The target is a BlaI/MecI/CopY family transcriptional regulator from Streptomyces.

Target sequence: MGAGTPATAVRRGRRRASGALECEVLAALRRAGTPLTPREVQRELPGALTYCTVVIILRRLHGKHMLTRTPRGRGYAYAAV

Starting antibody Fv, with each chain numbered sequentially: VH: QVQLQESGPGLVKPSETLSLTCTVSGFSVTRYDVHWVRQAPGKGLEWLGVIDTDGDTHYNTPFTSRLTISVDTSKNQFSLKLSSVTAADTAVYYCAREYPSALAHWGQGTLVTVSS VL: EIVLTQSPDFQSVTPKEKVTITCRASQSIGKFLHWYQQKPDQSPKLLIKHASQLVSGIPSRFSGSGSGTDFTLTINSLEAEDAATYYCQQNFNYPVTFGQGTKLEIK

Computed backbone of the complex, before any changes:
């Protein structure tokens, strides 16, 4: 979590469930039809997901075998399988 | 084949800790969120919590002080511990794997009875 | 917490009829609503994911619709084997919640 205890716990808001966020990211990748970096994915999503959140979600989806990735710069670009 | 199977003692005494194991096969325990859901006899489904791929947990509000969900990667097992049980905790307990968003794979469930 | 309210709680239905079950969310959840079937002494079985996506292996007589707060599960031409309890479930936010269930029986 970003701010550990403070931001998420203090706001008392419901946390977006990770499965739903994963599906939103997956949909963005499918709409793009080309590999996207985490920054490009972030720009495709409405709302205020942080870069770090997007990276975490992409890693989870890749670990679930839902994405492929290719080297791009110091990181990766991701595509929906 | 993705498979999940719950196991543990079928009878637990009040005030003690209910301890269950979900043994899995066909997927890496570090790559998929696993949820625990229970169902009291004749009642509906009640979500207990989830452990995500980073090892973080989220618990349903009534259980935050009593519930611990964990994973043992060397044994391909998830665990549930529920402390200070009462008769209200009598239920069938399920583990289920999220993929990618819905609970597509469920264990068969294990009945736990809380009784003196 | 997002409350899911199903209607009806119970319905006795003649085979081959069309059955409609509704699920209303206490706040908008987009399409992050899923439907499960549970027969006696069995684990829940996923039928529909993301409001309308039929799961592989589920008969085409099942369909789902809706977004936001109002969702519907439809069974066209009910079969005897469809006698079960049906649950909706949201995963838009934690905690994950289920509807209270709708029991279908065959007349």
């Amino acid at each position: 979590m970003g701010a550990g205890t403070p931001a998420t716990a203090v706001r008392r808001g419901r946390r977006r469930a990770s499965g739903a966020l994963e599906c939103e990211v997956l949909a963005a990748l499918r709409r793009a039809g080309t590999p996207l970096t985490p920054r490009e994915v972030q720009r495709e999503l409405p709302g205020a997901l942080t870069y770090c959140t997007v990276v975490i979600i992409l890693r989870r989806l890749h670990g679930k075998h839902m994405l492929t990735r290719t080297p791009r710069g110091r990181g990766y670009a991701y595509a929906a399988v | 084949q993705v498979q999940l199977q719950e196991s543990g003692p079928g009878l637990v005494k009040p005030s003690e800790t209910l301890s269950l194991t979900c043994t899995v096969s066909g997927f890496s325990v570090t790559r998929y969120d696993v949820h625990w859901v229970r169902q009291a006899p004749g009642k509906g489904l009640e979500w207990l919590g989830v452990i995500d791929t980073d090892g973080d947990t989220h618990y349903n509000t009534p259980f935050t002080s009593r519930l611990t969900i964990s994973v043992d990667t060397s044994k391909n097992q998830f665990s549930l511990k529920l402390s200070s049980v009462t008769a209200a905790d009598t239920a069938v307990y399920y583990c289920a794997r999220e993929y990618p968003s819905a609970l597509a794979h469920w264990g068969q469930g294990t009945l736990v009875t809380v009784s003196s | 917490e997002i409350v899911l309210t199903q209607s009806p709680d119970f319905q006795s239905v003649t085979p081959k009829e069309k059955v409609t079950i509704t699920c209303r969310a206490s706040q908008s959840i987009g399409k992050f609503l899923h439907w499960y079937q549970q027969k006696p002494d069995q684990s829940p079985k996923l039928l529909i994911k993301h409001a309308s996506q039929l799961v592989s292996g589920i008969p085409s007589r099942f369909s789902g619709s809706g977004s936001g707060t109002d969702f519907t599960l439809t069974i066209n031409s009910l079969e005897a084997e469809d006698a079960a309890t049906y649950y909706c479930q949201q995963n838009f936010n934690y905690p994950v919640t289920f509807g209270q269930g709708t029991k279908l029986e065959i007349k």

Every structure and outcome here is predicted by computation, and none is measured in an experiment.

## Heavy S101T + light Y94W

Q: Heavy S101 rests against target G19. Light Y94 lies on target A17 and hydrogen-bonds to S18 and, backbone to backbone, to R15. What happens when both grow larger?

A: The variant scores below the starting design, which remains the parent. No reliable bound structure emerges, so crowding at either site is only a guess.

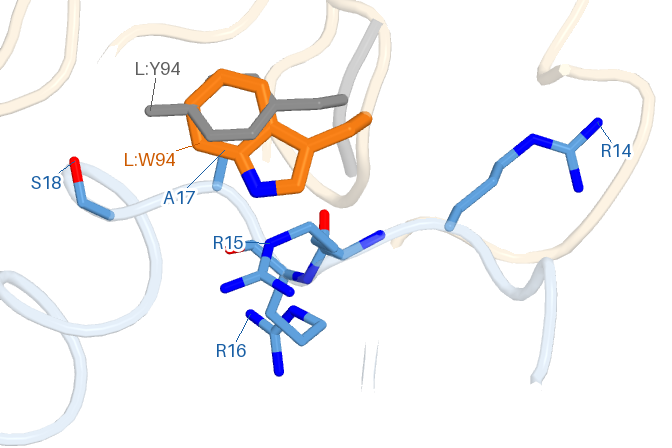
Light Y94W overlaid on the parent's pose near target R15 to S18, with the old side chain gray, the new one orange and target residues blue. Dashes in these pictures mark polar contacts in a single prediction; a bond that most other predictions lack is treated as absent in the text.

## Heavy R31N + light N91G

Q: Heavy R31 touches target G63, while light N91 only grazes target A17, G19 and A20. How do smaller residues fare?

A: The modelled interface improves, and this becomes the parent. Heavy N31 adds a hydrogen bond to the target G63 backbone. Heavy D33 trades its closeness to acidic target E22 for a salt bridge with R60, though light F32 loses target E24. Better charge pairing may contribute, but neither replacement can be credited alone.

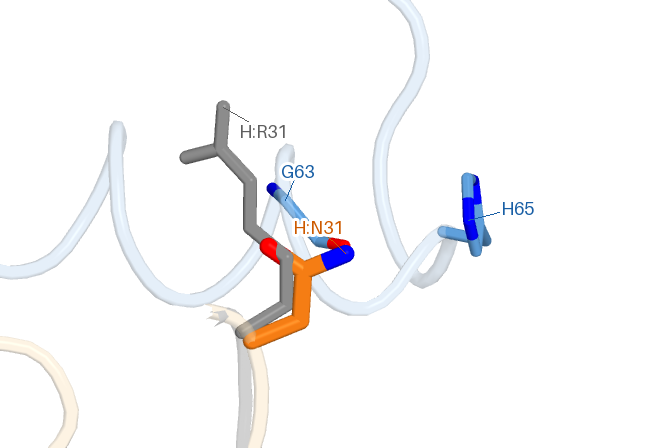
Heavy R31N beside target G63 and H65.

## Light N93W + Y94Q

Q: Light N93 lies against target R15 and R16, and light Y94 engages R15, A17 and S18. Can the aromatic ring move one position earlier?

A: The variant is expected to be a weaker binder. Light W93 touches target R14 and R16. Light Q94 keeps R15 and A17 but loses the hydrogen bond to the S18 backbone, plausibly part of the cost.

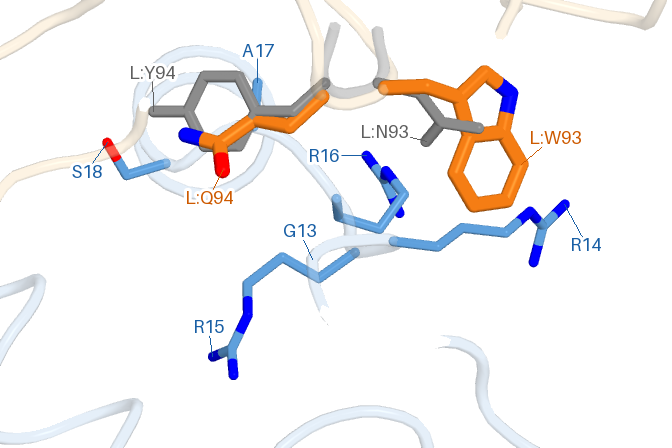
Light N93W and Y94Q along target G13 to S18.

## Light G91W + N93W

Q: Light G91 brushes target A17 and A20, and light N93 contacts R15 and R16. What does tryptophan at both positions do?

A: The modelled interface deteriorates sharply, leaving no dependable pose. Position 91 may lack room for a large ring, although N93W, present in the previous variant too, could share the blame.

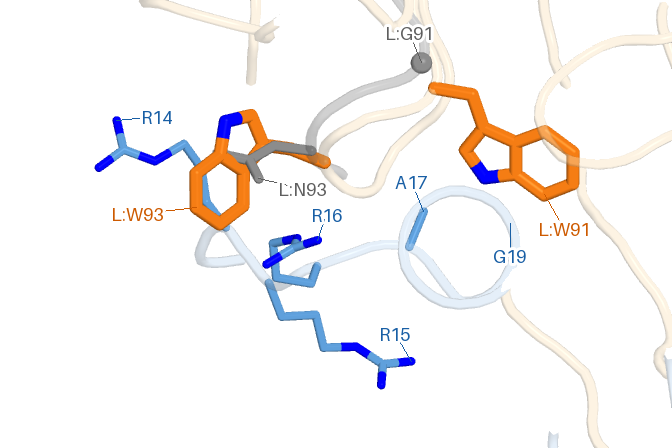
Light G91W and N93W near target R14 to A17 and G19.

## Heavy D52T + D56S

Q: Heavy D52 forms a salt bridge with target R60, whereas heavy D56 has no lasting partner on the target. What if both acids become small alcohols?

A: The pair is computed to be strongly unfavorable. The antibody cannot be placed with confidence. Threonine cannot supply the negative charge that pairs with R60, making D52T the likelier cause, though it is not tested alone.

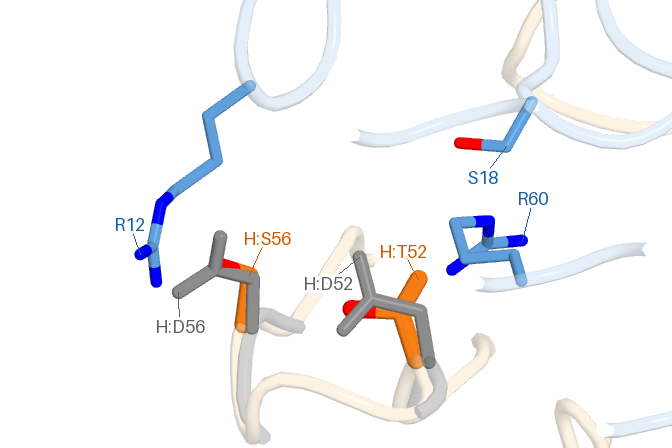
Heavy D52T and D56S overlaid on the parent's pose, with target R12, S18 and R60.

## Heavy D56E + light V55L

Q: Neither heavy D56 nor light V55 touches the target consistently. Does an extra carbon in each matter?

A: The variant scores about level with the parent, which is retained. Neither new residue gains a stable contact, as one might expect of conservative changes outside the contact surface.

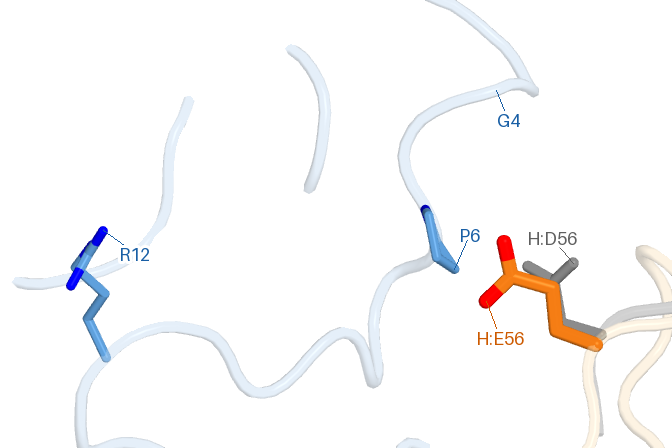
Heavy D56E with target G4, P6 and R12.

## Heavy E98Y

Q: Heavy E98 sits close to target E22, acid beside acid. What follows from putting a neutral tyrosine there?

A: A much weaker binder is expected, and its pose is unresolved. Removing a repulsion is evidently not enough. The ring may be too bulky, or the glutamate may help shape CDR-H3.

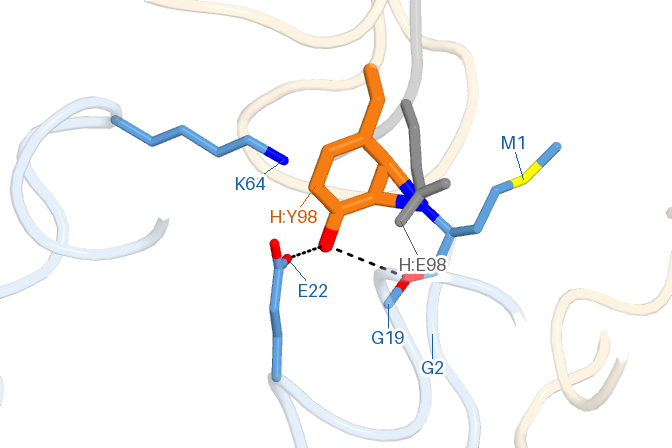
Heavy E98Y with target G19, E22 and K64.

## Light F92W + Y94V

Q: Light F92 leans on target R16 and hydrogen-bonds through its backbone to R16 and A17. Light Y94 meets R15, A17 and S18. Suppose the first grows and the second shrinks?

A: This scores below the parent. Light W92 preserves the old contacts, but light V94 lacks the hydrogen bond to target S18, and light N93 loses R16. The S18 bond also disappears with glutamine at 94, which suggests that tyrosine's reach and hydroxyl matter.

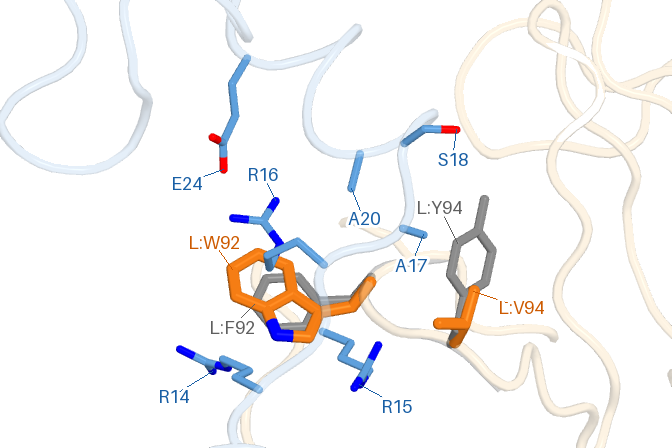
Light F92W and Y94V with target R14 to S18, A20 and E24.

## Heavy H58Q + light Y94D

Q: Heavy H58 skims target R12 and G13, while light Y94 holds R15, A17 and S18. How do an amide and an acid suit this arginine-rich stretch?

A: They are computed to be highly unfavorable, with no trustworthy pose to inspect. A negative charge may be a poor substitute for tyrosine's ring and hydroxyl, but the effect of H58Q cannot be separated out.

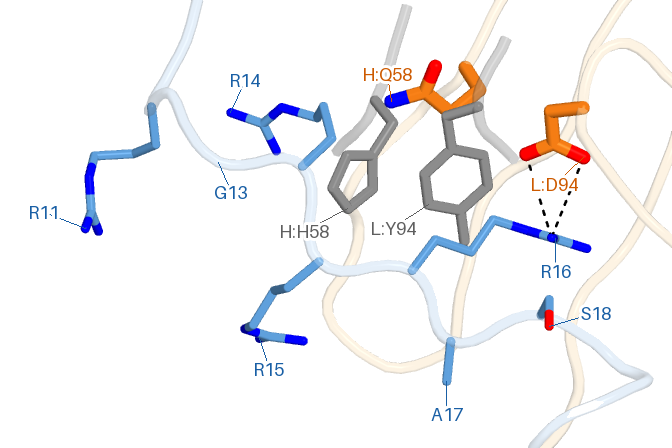
Light Y94D and heavy H58Q near target R11 and G13 to S18.

## Heavy H58W

Q: Heavy H58 makes only glancing contact with target R12 and G13. What does a larger ring do on its own?

A: The modelled interface deteriorates. Heavy W58 scarcely reaches target R11, and the antibody shifts, losing the salt bridge from heavy D33 to target R60 and the contact of light N93 with target R16. The bulk seems to disturb existing contacts while adding little.

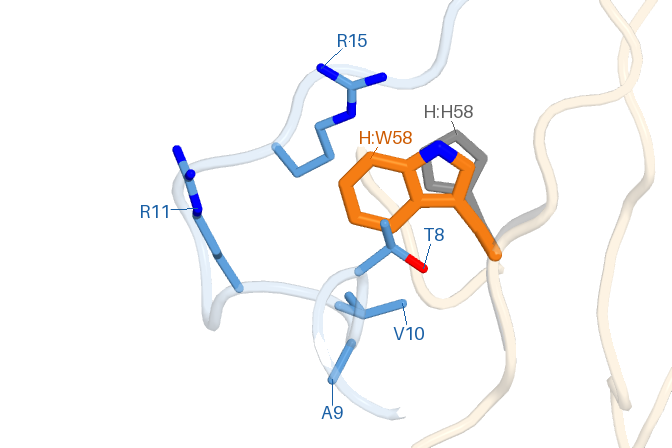
Heavy H58W near target T8 to R11 and R15, with the parent overlaid on the new pose.

## Heavy N31R + V34W

Q: Heavy N31 touches target G63 and hydrogen-bonds to its backbone, while heavy V34 has no regular target contact. What if arginine returns, now with a tryptophan nearby?

A: The variant scores above the parent and takes its place. Heavy R31 now lies against target H65 and hydrogen-bonds to it. Target K64 loses heavy Y32 but gains heavy T53 and a salt bridge with heavy D33, which is again near target E22. Heavy W34 makes no persistent target contact, so it may act by reshaping CDR-H1, though its role is not isolated.

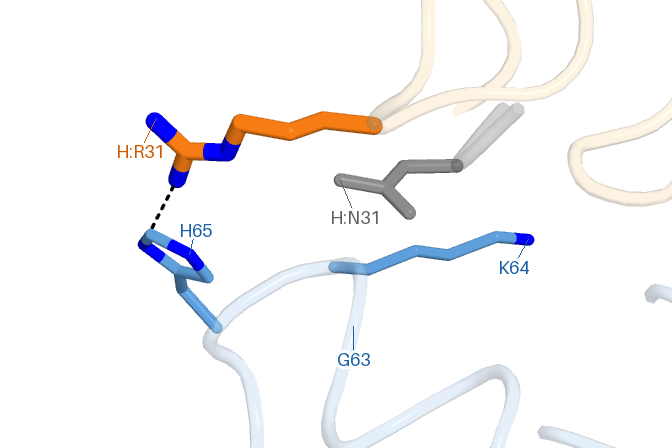
Heavy N31R beside target G63, K64 and H65.

## Heavy A102G

Q: Heavy A102, in CDR-H3, has no sustained contact with the target. What comes of removing its methyl group?

A: The variant is expected to be a far weaker binder, and no clear pose is found. Target contacts do not explain this. Glycine may loosen the loop or remove packing within the antibody.

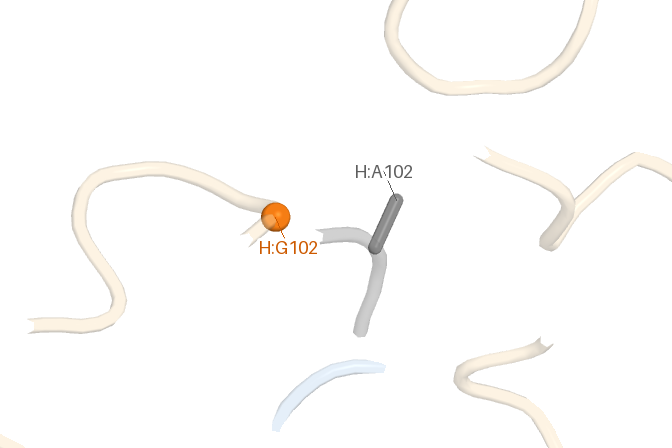
Heavy A102G, with no target residue close enough to draw.

## Heavy S101L + light F92Y

Q: Heavy S101 touches target G19, and light F92 engages target R16 and A17. How do a longer hydrophobic side chain and an added hydroxyl compare?

A: Together they are computed to be unfavorable. Heavy L101 reaches target C23 and M66, but heavy P100 loses G19 and E22, and light Y92 drops the backbone hydrogen bond to R16. Leucine may displace its neighbor, although either replacement could be responsible.

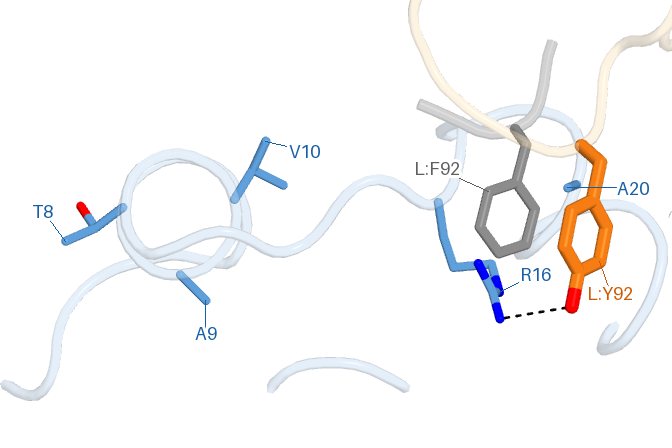
Light F92Y with target T8 to V10, R16 and A20.

## Heavy Y99W

Q: Heavy Y99 rests on target M66. Does a broader aromatic face make a difference?

A: Predicted binding is essentially unchanged, and the parent stays. Heavy W99 still touches M66, while heavy S101 loses target G19. Either ring appears able to cover the methionine.

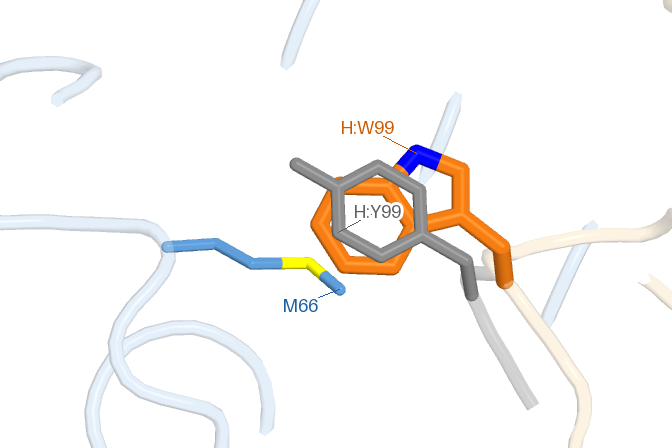
Heavy Y99W beside target M66.

## Heavy P100L

Q: Heavy P100 contacts target G19, E22 and M66. What happens when its rigid ring gives way to leucine?

A: The result is expected to be a much stronger binder and becomes the parent. Heavy L100 sits against target E22, C23 and M66, while heavy S101 gains A20 and light F32 regains E24. Leucine probably fills the hydrophobic patch around C23 and M66 more fully, and releasing proline's constraint may let the loop settle.

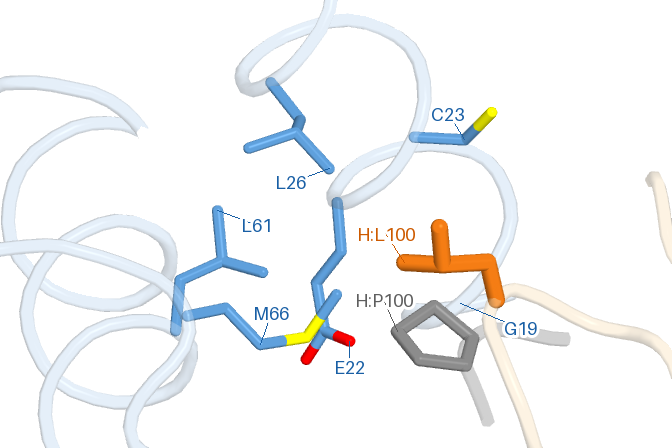
Heavy P100L among target G19, E22, C23, L26, L61 and M66.

## Heavy R31D + D33Y

Q: Heavy R31 hydrogen-bonds to target H65, and heavy D33 pairs with target K64 while lying near E22. What if the first charge is reversed and the second removed?

A: The variant scores far below the parent. The pose moves, and heavy Y33 touches target S18 and hydrogen-bonds to E22 and R60, while heavy D31 merely grazes G63 and K64. Gone are the H65 bond, the K64 salt bridge, and contacts from heavy T53 to K64, heavy S101 to A20 and light Y94 to the S18 side chain. These losses seem to outweigh the tyrosine's gains.

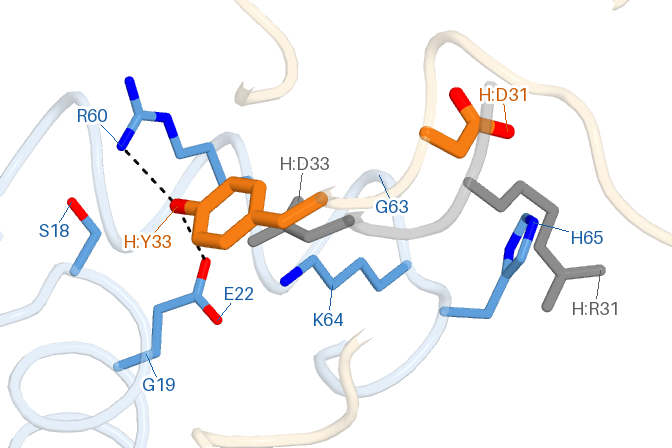
Heavy R31D and D33Y with target S18, E22, R60 and G63 to H65.

## What the target asks of a binder

The best design carries heavy V34W + P100L and light N91G, with heavy 31 back at arginine. It is expected to be a far stronger binder than the start.

Final sequence: VH: QVQLQESGPGLVKPSETLSLTCTVSGFSVTRYDWHWVRQAPGKGLEWLGVIDTDGDTHYNTPFTSRLTISVDTSKNQFSLKLSSVTAADTAVYYCAREYLSALAHWGQGTLVTVSS VL: EIVLTQSPDFQSVTPKEKVTITCRASQSIGKFLHWYQQKPDQSPKLLIKHASQLVSGIPSRFSGSGSGTDFTLTINSLEAEDAATYYCQQGFNYPVTFGQGTKLEIK

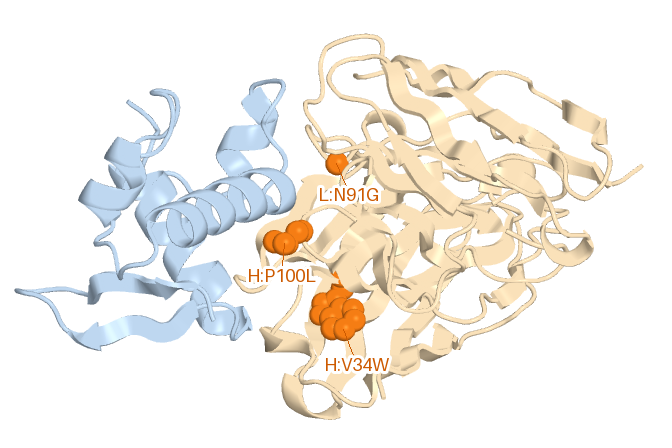
The final complex, with the target pale blue, the binder pale orange and side chains that differ from the start as orange spheres.

The predictions favor a hydrophobic tip on CDR-H3, with leucine at heavy 100 against target C23 and M66 as the clearest single gain. Beside it they accept either tyrosine or tryptophan at heavy 99 and, less certainly, prefer a small serine at heavy 101 near target G19 and A20.

Around that tip, they favor acids facing the target's basic helix: heavy D52 at R60, heavy D54 at R59 and R60, and heavy D33 at K64, with heavy R31 reaching H65. Light F32 covers target A20, C23 and E24, while light F92, N93 and Y94 hold target R15 to S18 through packing and hydrogen bonds. Tyrosine looks preferable at light 94, although it is never replaced alone.

The predictions argue against tryptophan at heavy 58, tyrosine at heavy 98 and glycine at heavy 102. On the weaker evidence of paired replacements, they also discourage large rings at light 91 and 93, and giving up the acids at heavy 33 and 52.